# Fitting a nanobody to a histidine phosphatase surface

How can a binder cover exposed hydrophobic side chains while accommodating the charges between them? That is the problem posed by this site on a histidine phosphatase family protein from Pseudomonadota, where aromatic rings and methionines lie among acidic and basic residues. All structures here are computed, and every effect on binding is a prediction that no experiment has tested.

Target sequence: MKLISLVRHGQASFGADNYDQLSPKGVAQTQWLGDSFRQSGRQVHALMSGSMARQKDSLKHFLSHYYVTREGIELTEITHHVQNIANPSLTMPLLLGEDSSFNEFNHEQILYKAGLPFEDKASFMAYLSSQTHPEISFTEIFTQAMSRWQSGQYDNDYDESWQHFLQRTWNGFERLMAQTGEHEHAMVFTSGGVIASIMQQVMKLSDVQAFDLNWHIANASVHQFRVSDQGVFLQTFNEFSYLYQQGEQMVTWR

Starting nanobody: QLQLQESGPGLVKPSETLSLTCTVSGGSVSSRGYDWGWIRQPPGKGLEWIGIIDDAGFTEYEPSLENRVTISVDTSKNQFSLKLSSVTAADTAVYYCARINQQFLLGHRGQGTLVTVSS

Residues are numbered sequentially along each chain, without an antibody numbering scheme. Each candidate is made from the best design so far and compared with it. CDR1, CDR2 and CDR3 are the nanobody's variable loops.

## 1. F104L

The binder's F104, in CDR3, rests against target F138 and W215. What happens when leucine replaces its ring?

The candidate ranks far better, and F104L is carried forward. Leucine keeps both aromatic neighbors and also touches target E135, which gains a hydrogen bond from binder N101 and loses its salt bridge to binder R99. The smaller side chain may let the loop settle more comfortably.

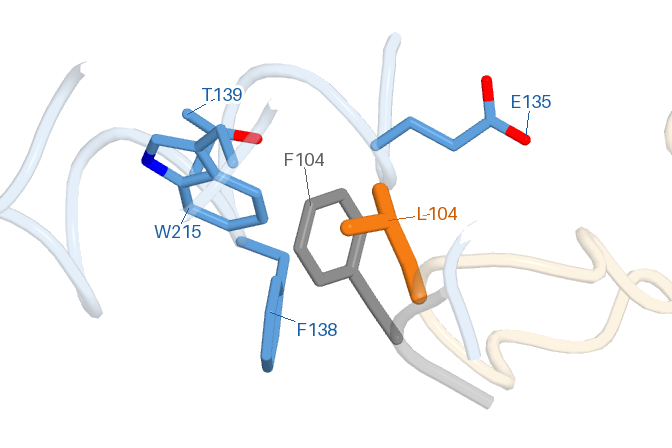
F104L beside target E135, F138 and W215, with the old side chain gray, the new one orange and target residues blue. These views use one predicted model apiece and draw its polar contacts as dashes; some don't hold up in repeat predictions, and the text doesn't count them.

## 2. N101L

N101 in CDR3 now touches target E135 and hydrogen-bonds to it. How does leucine, similar in size but nonpolar, compare?

It ranks far worse. Leucine still touches E135 but cannot donate a hydrogen bond, and binder R32 and Q103 lose their bonds to the target backbone. Covering a carboxylate without offering a polar partner is probably costly.

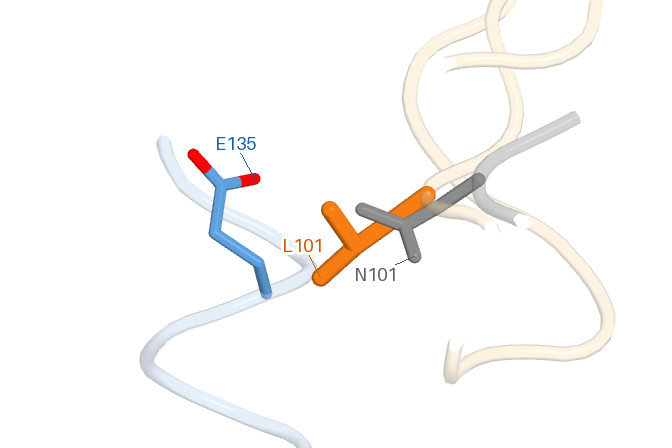
N101L beside target E135.

## 3. D55E

In CDR2, D55 forms a salt bridge with target K25. What follows if glutamate carries the same charge one carbon farther out?

The mutation is predicted to be deleterious. The salt bridge disappears, E55 only grazes target Q249, and binder A56 loses contact with target M250. The longer chain apparently misplaces the charge.

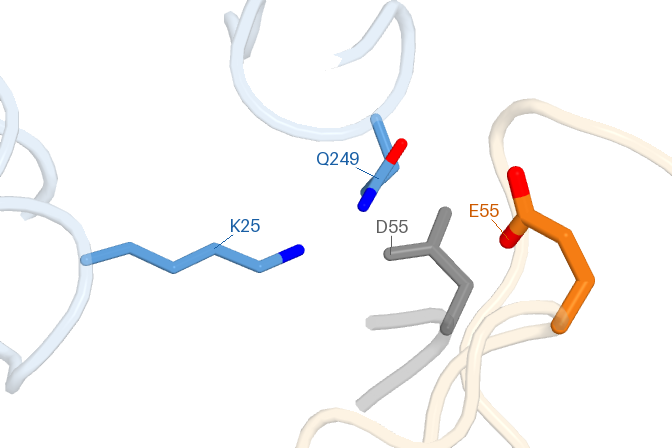
D55E with target K25 and Q249.

## 4. L104I and L105P

Within CDR3, L104 meets target E135, F138 and W215, while L105 meets target F14, Y19 and R254. What do isoleucine and proline do in their places?

Together they are predicted to be neutral, and neither is kept. I104 loses W215, and P105 trades the leucine's partners for F138. The new contact may offset the losses, or the lost contacts may matter little.

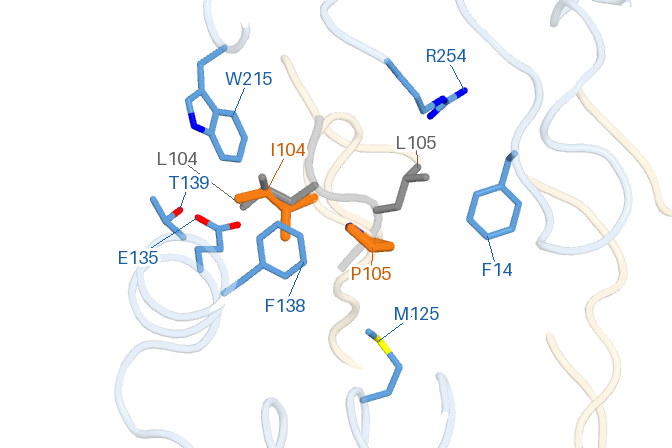
L104I and L105P among target F14, E135, F138, W215 and R254.

## 5. I100L

I100 in CDR3 lies against target F14. Does it matter if leucine, its isomer, takes over?

This candidate ranks far worse. L100 still touches F14, while binder L106 loses target E135 and binder H108 gains target P134. These small changes do not explain so large an effect, though isoleucine's branch near the backbone may help shape the loop.

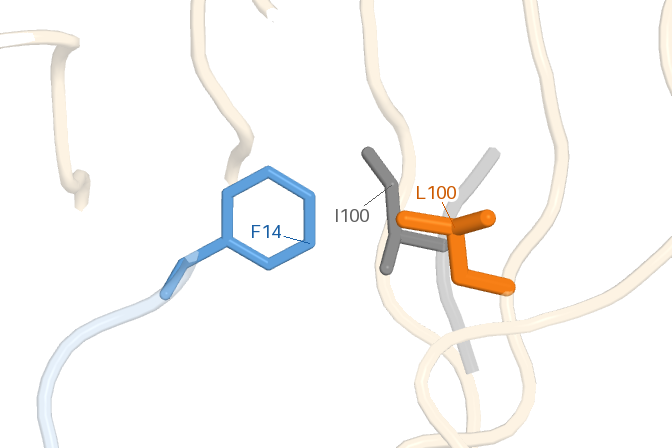
I100L next to target F14.

## 6. D55Y

What if D55, the CDR2 salt-bridge partner of target K25, becomes a large, uncharged tyrosine?

The ranking stays about the same, and aspartate remains. Y55 gives up the salt bridge but hydrogen-bonds to target E248 and leans on Q249, while binder Y34 gains a hydrogen bond to target E135. These interactions plausibly supply compensation that glutamate did not.

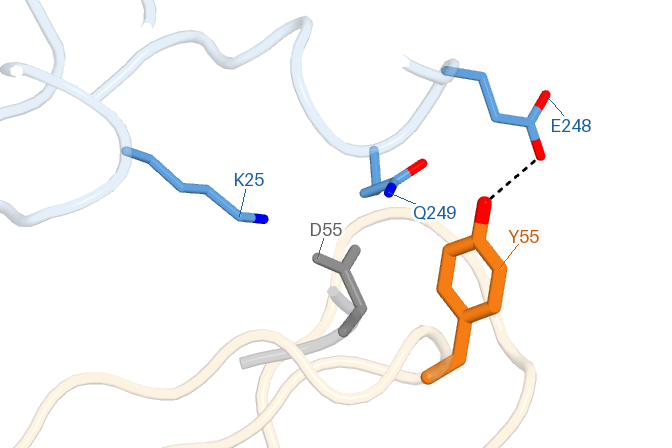
D55Y with target K25, E248 and Q249.

## 7. N101S and L105G

The binder's N101 hydrogen-bonds to target E135, and its L105 touches target F14, Y19 and R254. How does CDR3 respond when they shrink to serine and glycine?

The pair is predicted to be strongly deleterious. S101 has no stable target contact, and G105 merely brushes target M125. A restored salt bridge between binder R99 and E135 does not make up the difference. This candidate alone cannot show which mutation is responsible.

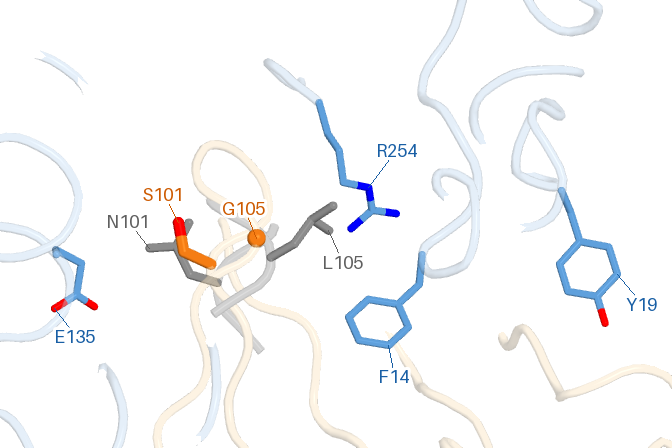
N101S and L105G with target F14, Y19, E135 and R254.

## 8. N101S

What does serine do by itself in place of N101, the CDR3 hydrogen-bond partner of target E135?

It also ranks far worse, again without a lasting target contact. Serine is polar but probably too short to reach E135. N101S is therefore enough to account for the previous result, which leaves the effect of L105G open.

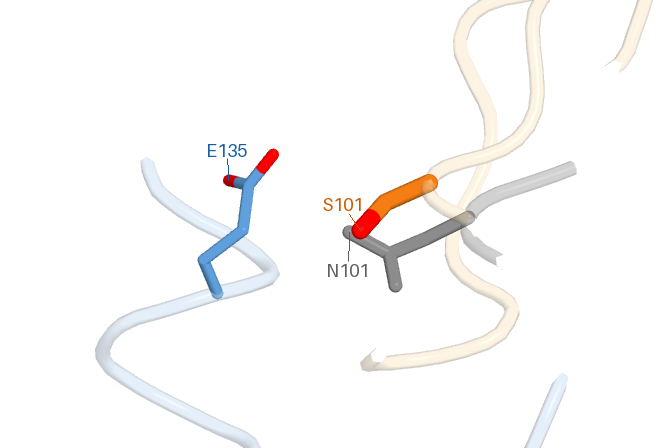
N101S near target E135.

## 9. R32D

R32 in CDR1 forms a salt bridge with target E248, hydrogen-bonds to its backbone and touches target Q249. What comes of reversing the charge with aspartate?

The reversal is predicted to be highly deleterious. Arginine's interactions vanish, and D32 sits close to the negative charge of E248. Attraction has most likely become repulsion.

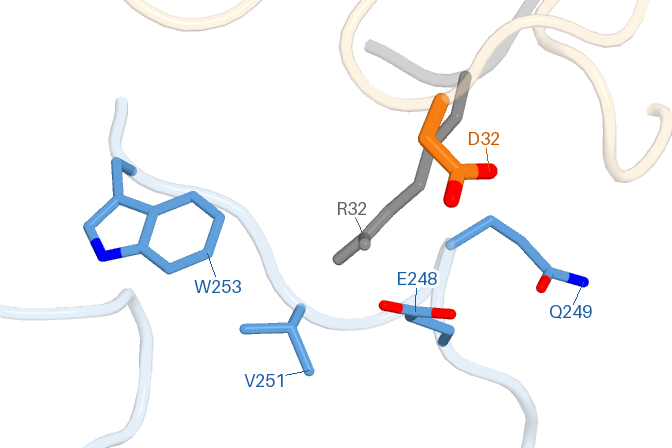
R32D with target E248, Q249, V251 and W253.

## 10. D54N and L106I

D54 in CDR2 makes a salt bridge with target K25, while L106 in CDR3 nestles among target M125, L128, E135 and F138. How do asparagine and isoleucine fare there?

They rank far worse. The nanobody cannot be placed reliably on the target, so its new contacts are unknown. Removing the charge, altering the branching or both could be responsible.

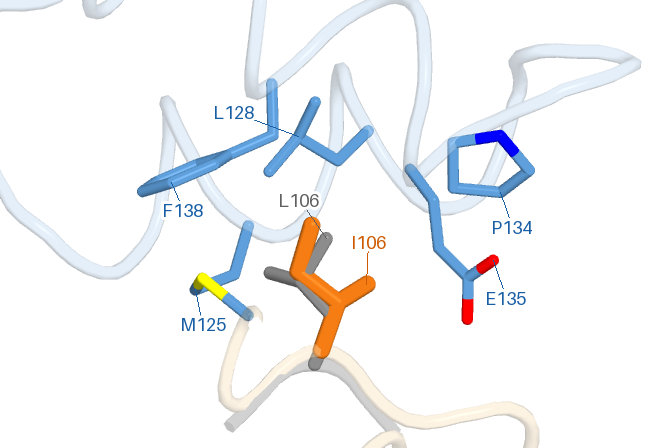
L106I, with the variant laid onto the earlier design's pose, among target M125, L128, E135 and F138.

## 11. L104I and L105F

Binder L104 contacts target E135, F138 and W215, and binder L105 contacts target F14, Y19 and R254. What if isoleucine at 104 is paired with phenylalanine at 105?

This combination ranks worse. I104 retains the leucine's partners, but F105 keeps only F14, and binder L106 loses F138. Since L104I with proline was predicted to be neutral, the bulky ring is the likelier cause, perhaps by displacing neighboring residues.

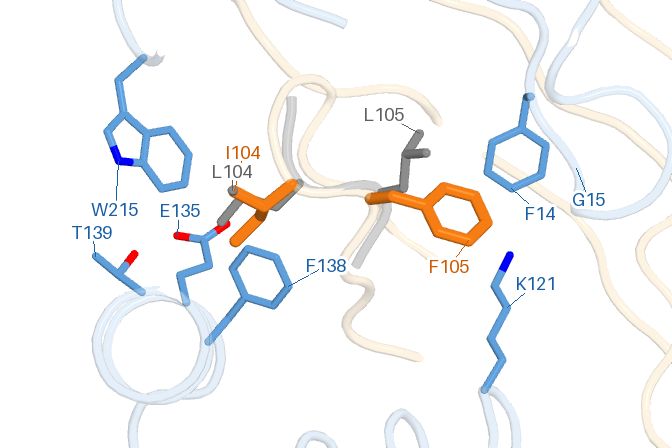
L104I and L105F with target F14, E135, F138 and W215.

## 12. A56D

The methyl group of A56, in CDR2, touches target M250. What is the effect of an aspartate here?

A56D ranks far worse and yields no dependable model of the complex. With no contacts to read, one can only suggest that a larger, charged group is poorly suited to a spot beside methionine and the binder's already acidic D54 and D55.

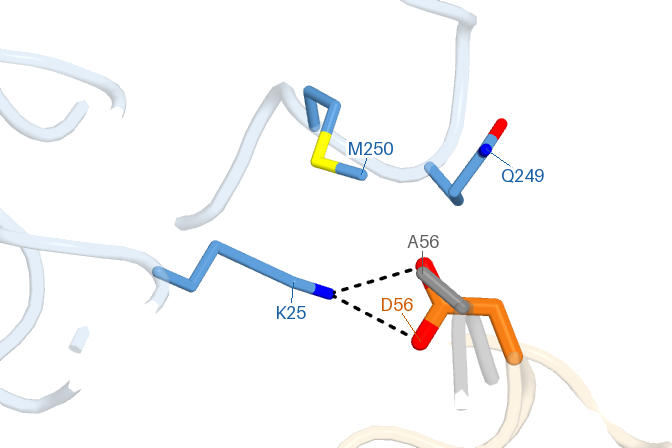
A56D with target K25, Q249 and M250.

## 13. G107Y

G107 in CDR3 has no side chain and no consistent contact with the target. What changes when it becomes tyrosine?

The mutation is predicted to be beneficial and joins F104L in the best design so far. Y107 lies against M125 on a target helix. Aromatic rings pair well with methionine, so the gain probably comes from covering more nonpolar surface.

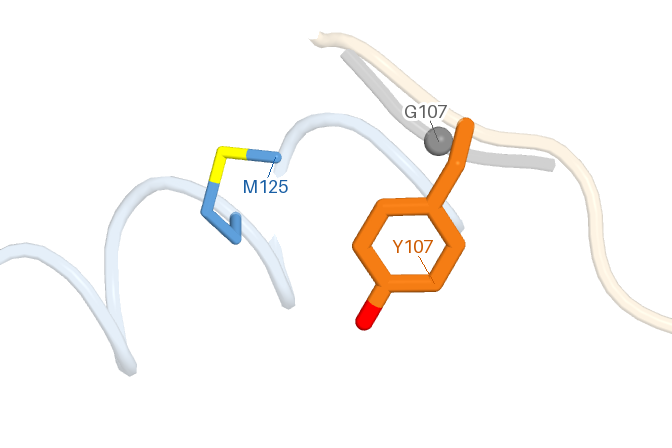
G107Y beside target M125.

## 14. R32K and D55L

Binder R32 engages both the charge and the backbone of target E248, while binder D55 pairs with target K25. How do lysine at 32 and leucine at 55 compare?

The candidate ranks worse. K32 preserves the salt bridge but not the backbone hydrogen bond, and L55 finds no regular partner. Either loss could contribute, as could the disappearance of a hydrogen bond between the backbone of binder Q102 and target R254.

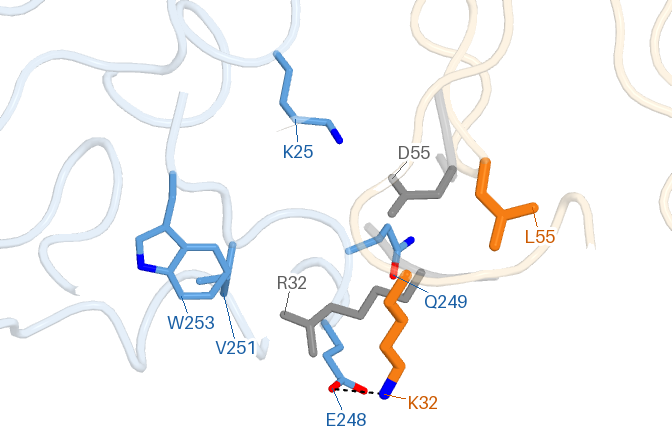
R32K and D55L with target K25, E248 and Q249.

## 15. L105G and L106V

In CDR3, L105 touches target F14, Y19 and R254, and L106 touches target M125, L128, P134, E135 and F138. What results from trimming them to glycine and valine?

The pair ranks better, and both mutations are carried forward. G105 only skims M125, V106 keeps every partner except L128, and binder Y107 now also reaches target S129. Less bulk and a more flexible backbone may help the loop fit the helices, although neither mutation can be credited alone.

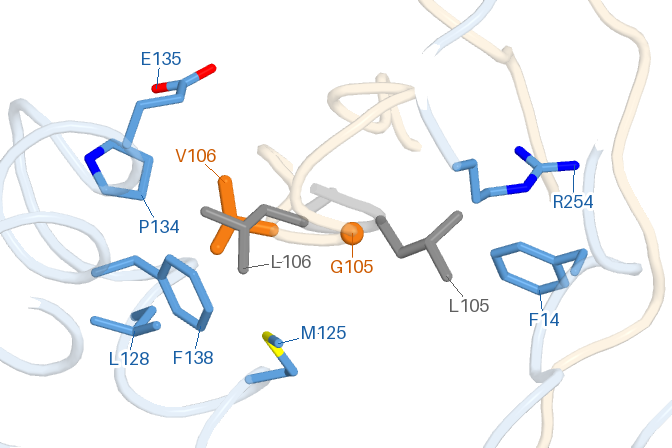
L105G and L106V among target F14, M125, L128, P134, E135 and F138.

## 16. Y107M

Y107 in CDR3 now rests on target M125 and S129. How does a flexible methionine perform in place of the ring?

The exchange is predicted to be deleterious. M107 contacts target P134, E135 and F138 instead, and the nanobody shifts. Despite some new contacts, binder D55 loses target K25, A56 loses target M250, and R32 loses its bond to the backbone of target E248. Tyrosine may favor an orientation that suits all the loops at once.

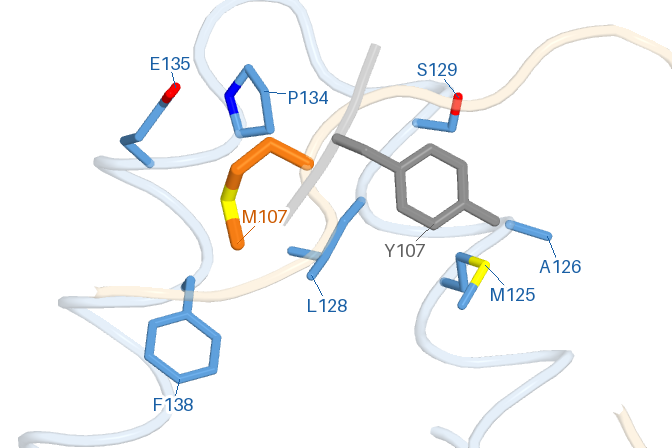
Y107M with target M125, S129, P134, E135 and F138.

## The resulting design

Candidate 15 is the best overall, carrying F104L, L105G, L106V and G107Y, all in CDR3. It ranks far better than the starting nanobody, and its interface is predicted with confidence.

Final nanobody: QLQLQESGPGLVKPSETLSLTCTVSGGSVSSRGYDWGWIRQPPGKGLEWIGIIDDAGFTEYEPSLENRVTISVDTSKNQFSLKLSSVTAADTAVYYCARINQQLGVYHRGQGTLVTVSS

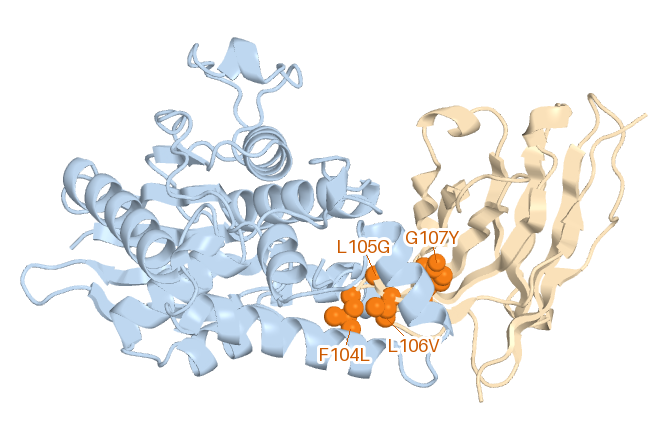
The whole final complex, with the target pale blue, the binder pale orange and side chains that differ from the start as orange spheres.

## What this target wants from a binder

In CDR3, the predictions favor moderately sized aliphatic side chains against target F138 and its neighbors: leucine at 104, and valine at 106 paired with glycine at 105. They also favor tyrosine at 107 against target M125, isoleucine at 100 against target F14, and asparagine at 101 beside target E135, although that asparagine's hydrogen bond is absent from the final model.

In the other loops, the favored design matches charges, with binder R32 facing target E248 and binder D54 and D55 facing target K25. Position 55 also tolerates a tyrosine that finds other partners, while a small alanine at 56 suits target M250. Binder D35 and E60 pair with target R254, W49 and I52 cover target F14, and F58 meets target P24, K25 and M250, but these positions were never varied.

The predictions argue against an acid at 32 or 56, glutamate at 55, leucine at 100, leucine or serine at 101, methionine at 107, and phenylalanine at 104 and probably 105. Even chemically similar replacements can lower predicted binding, so reach and shape deserve as much attention as charge and polarity.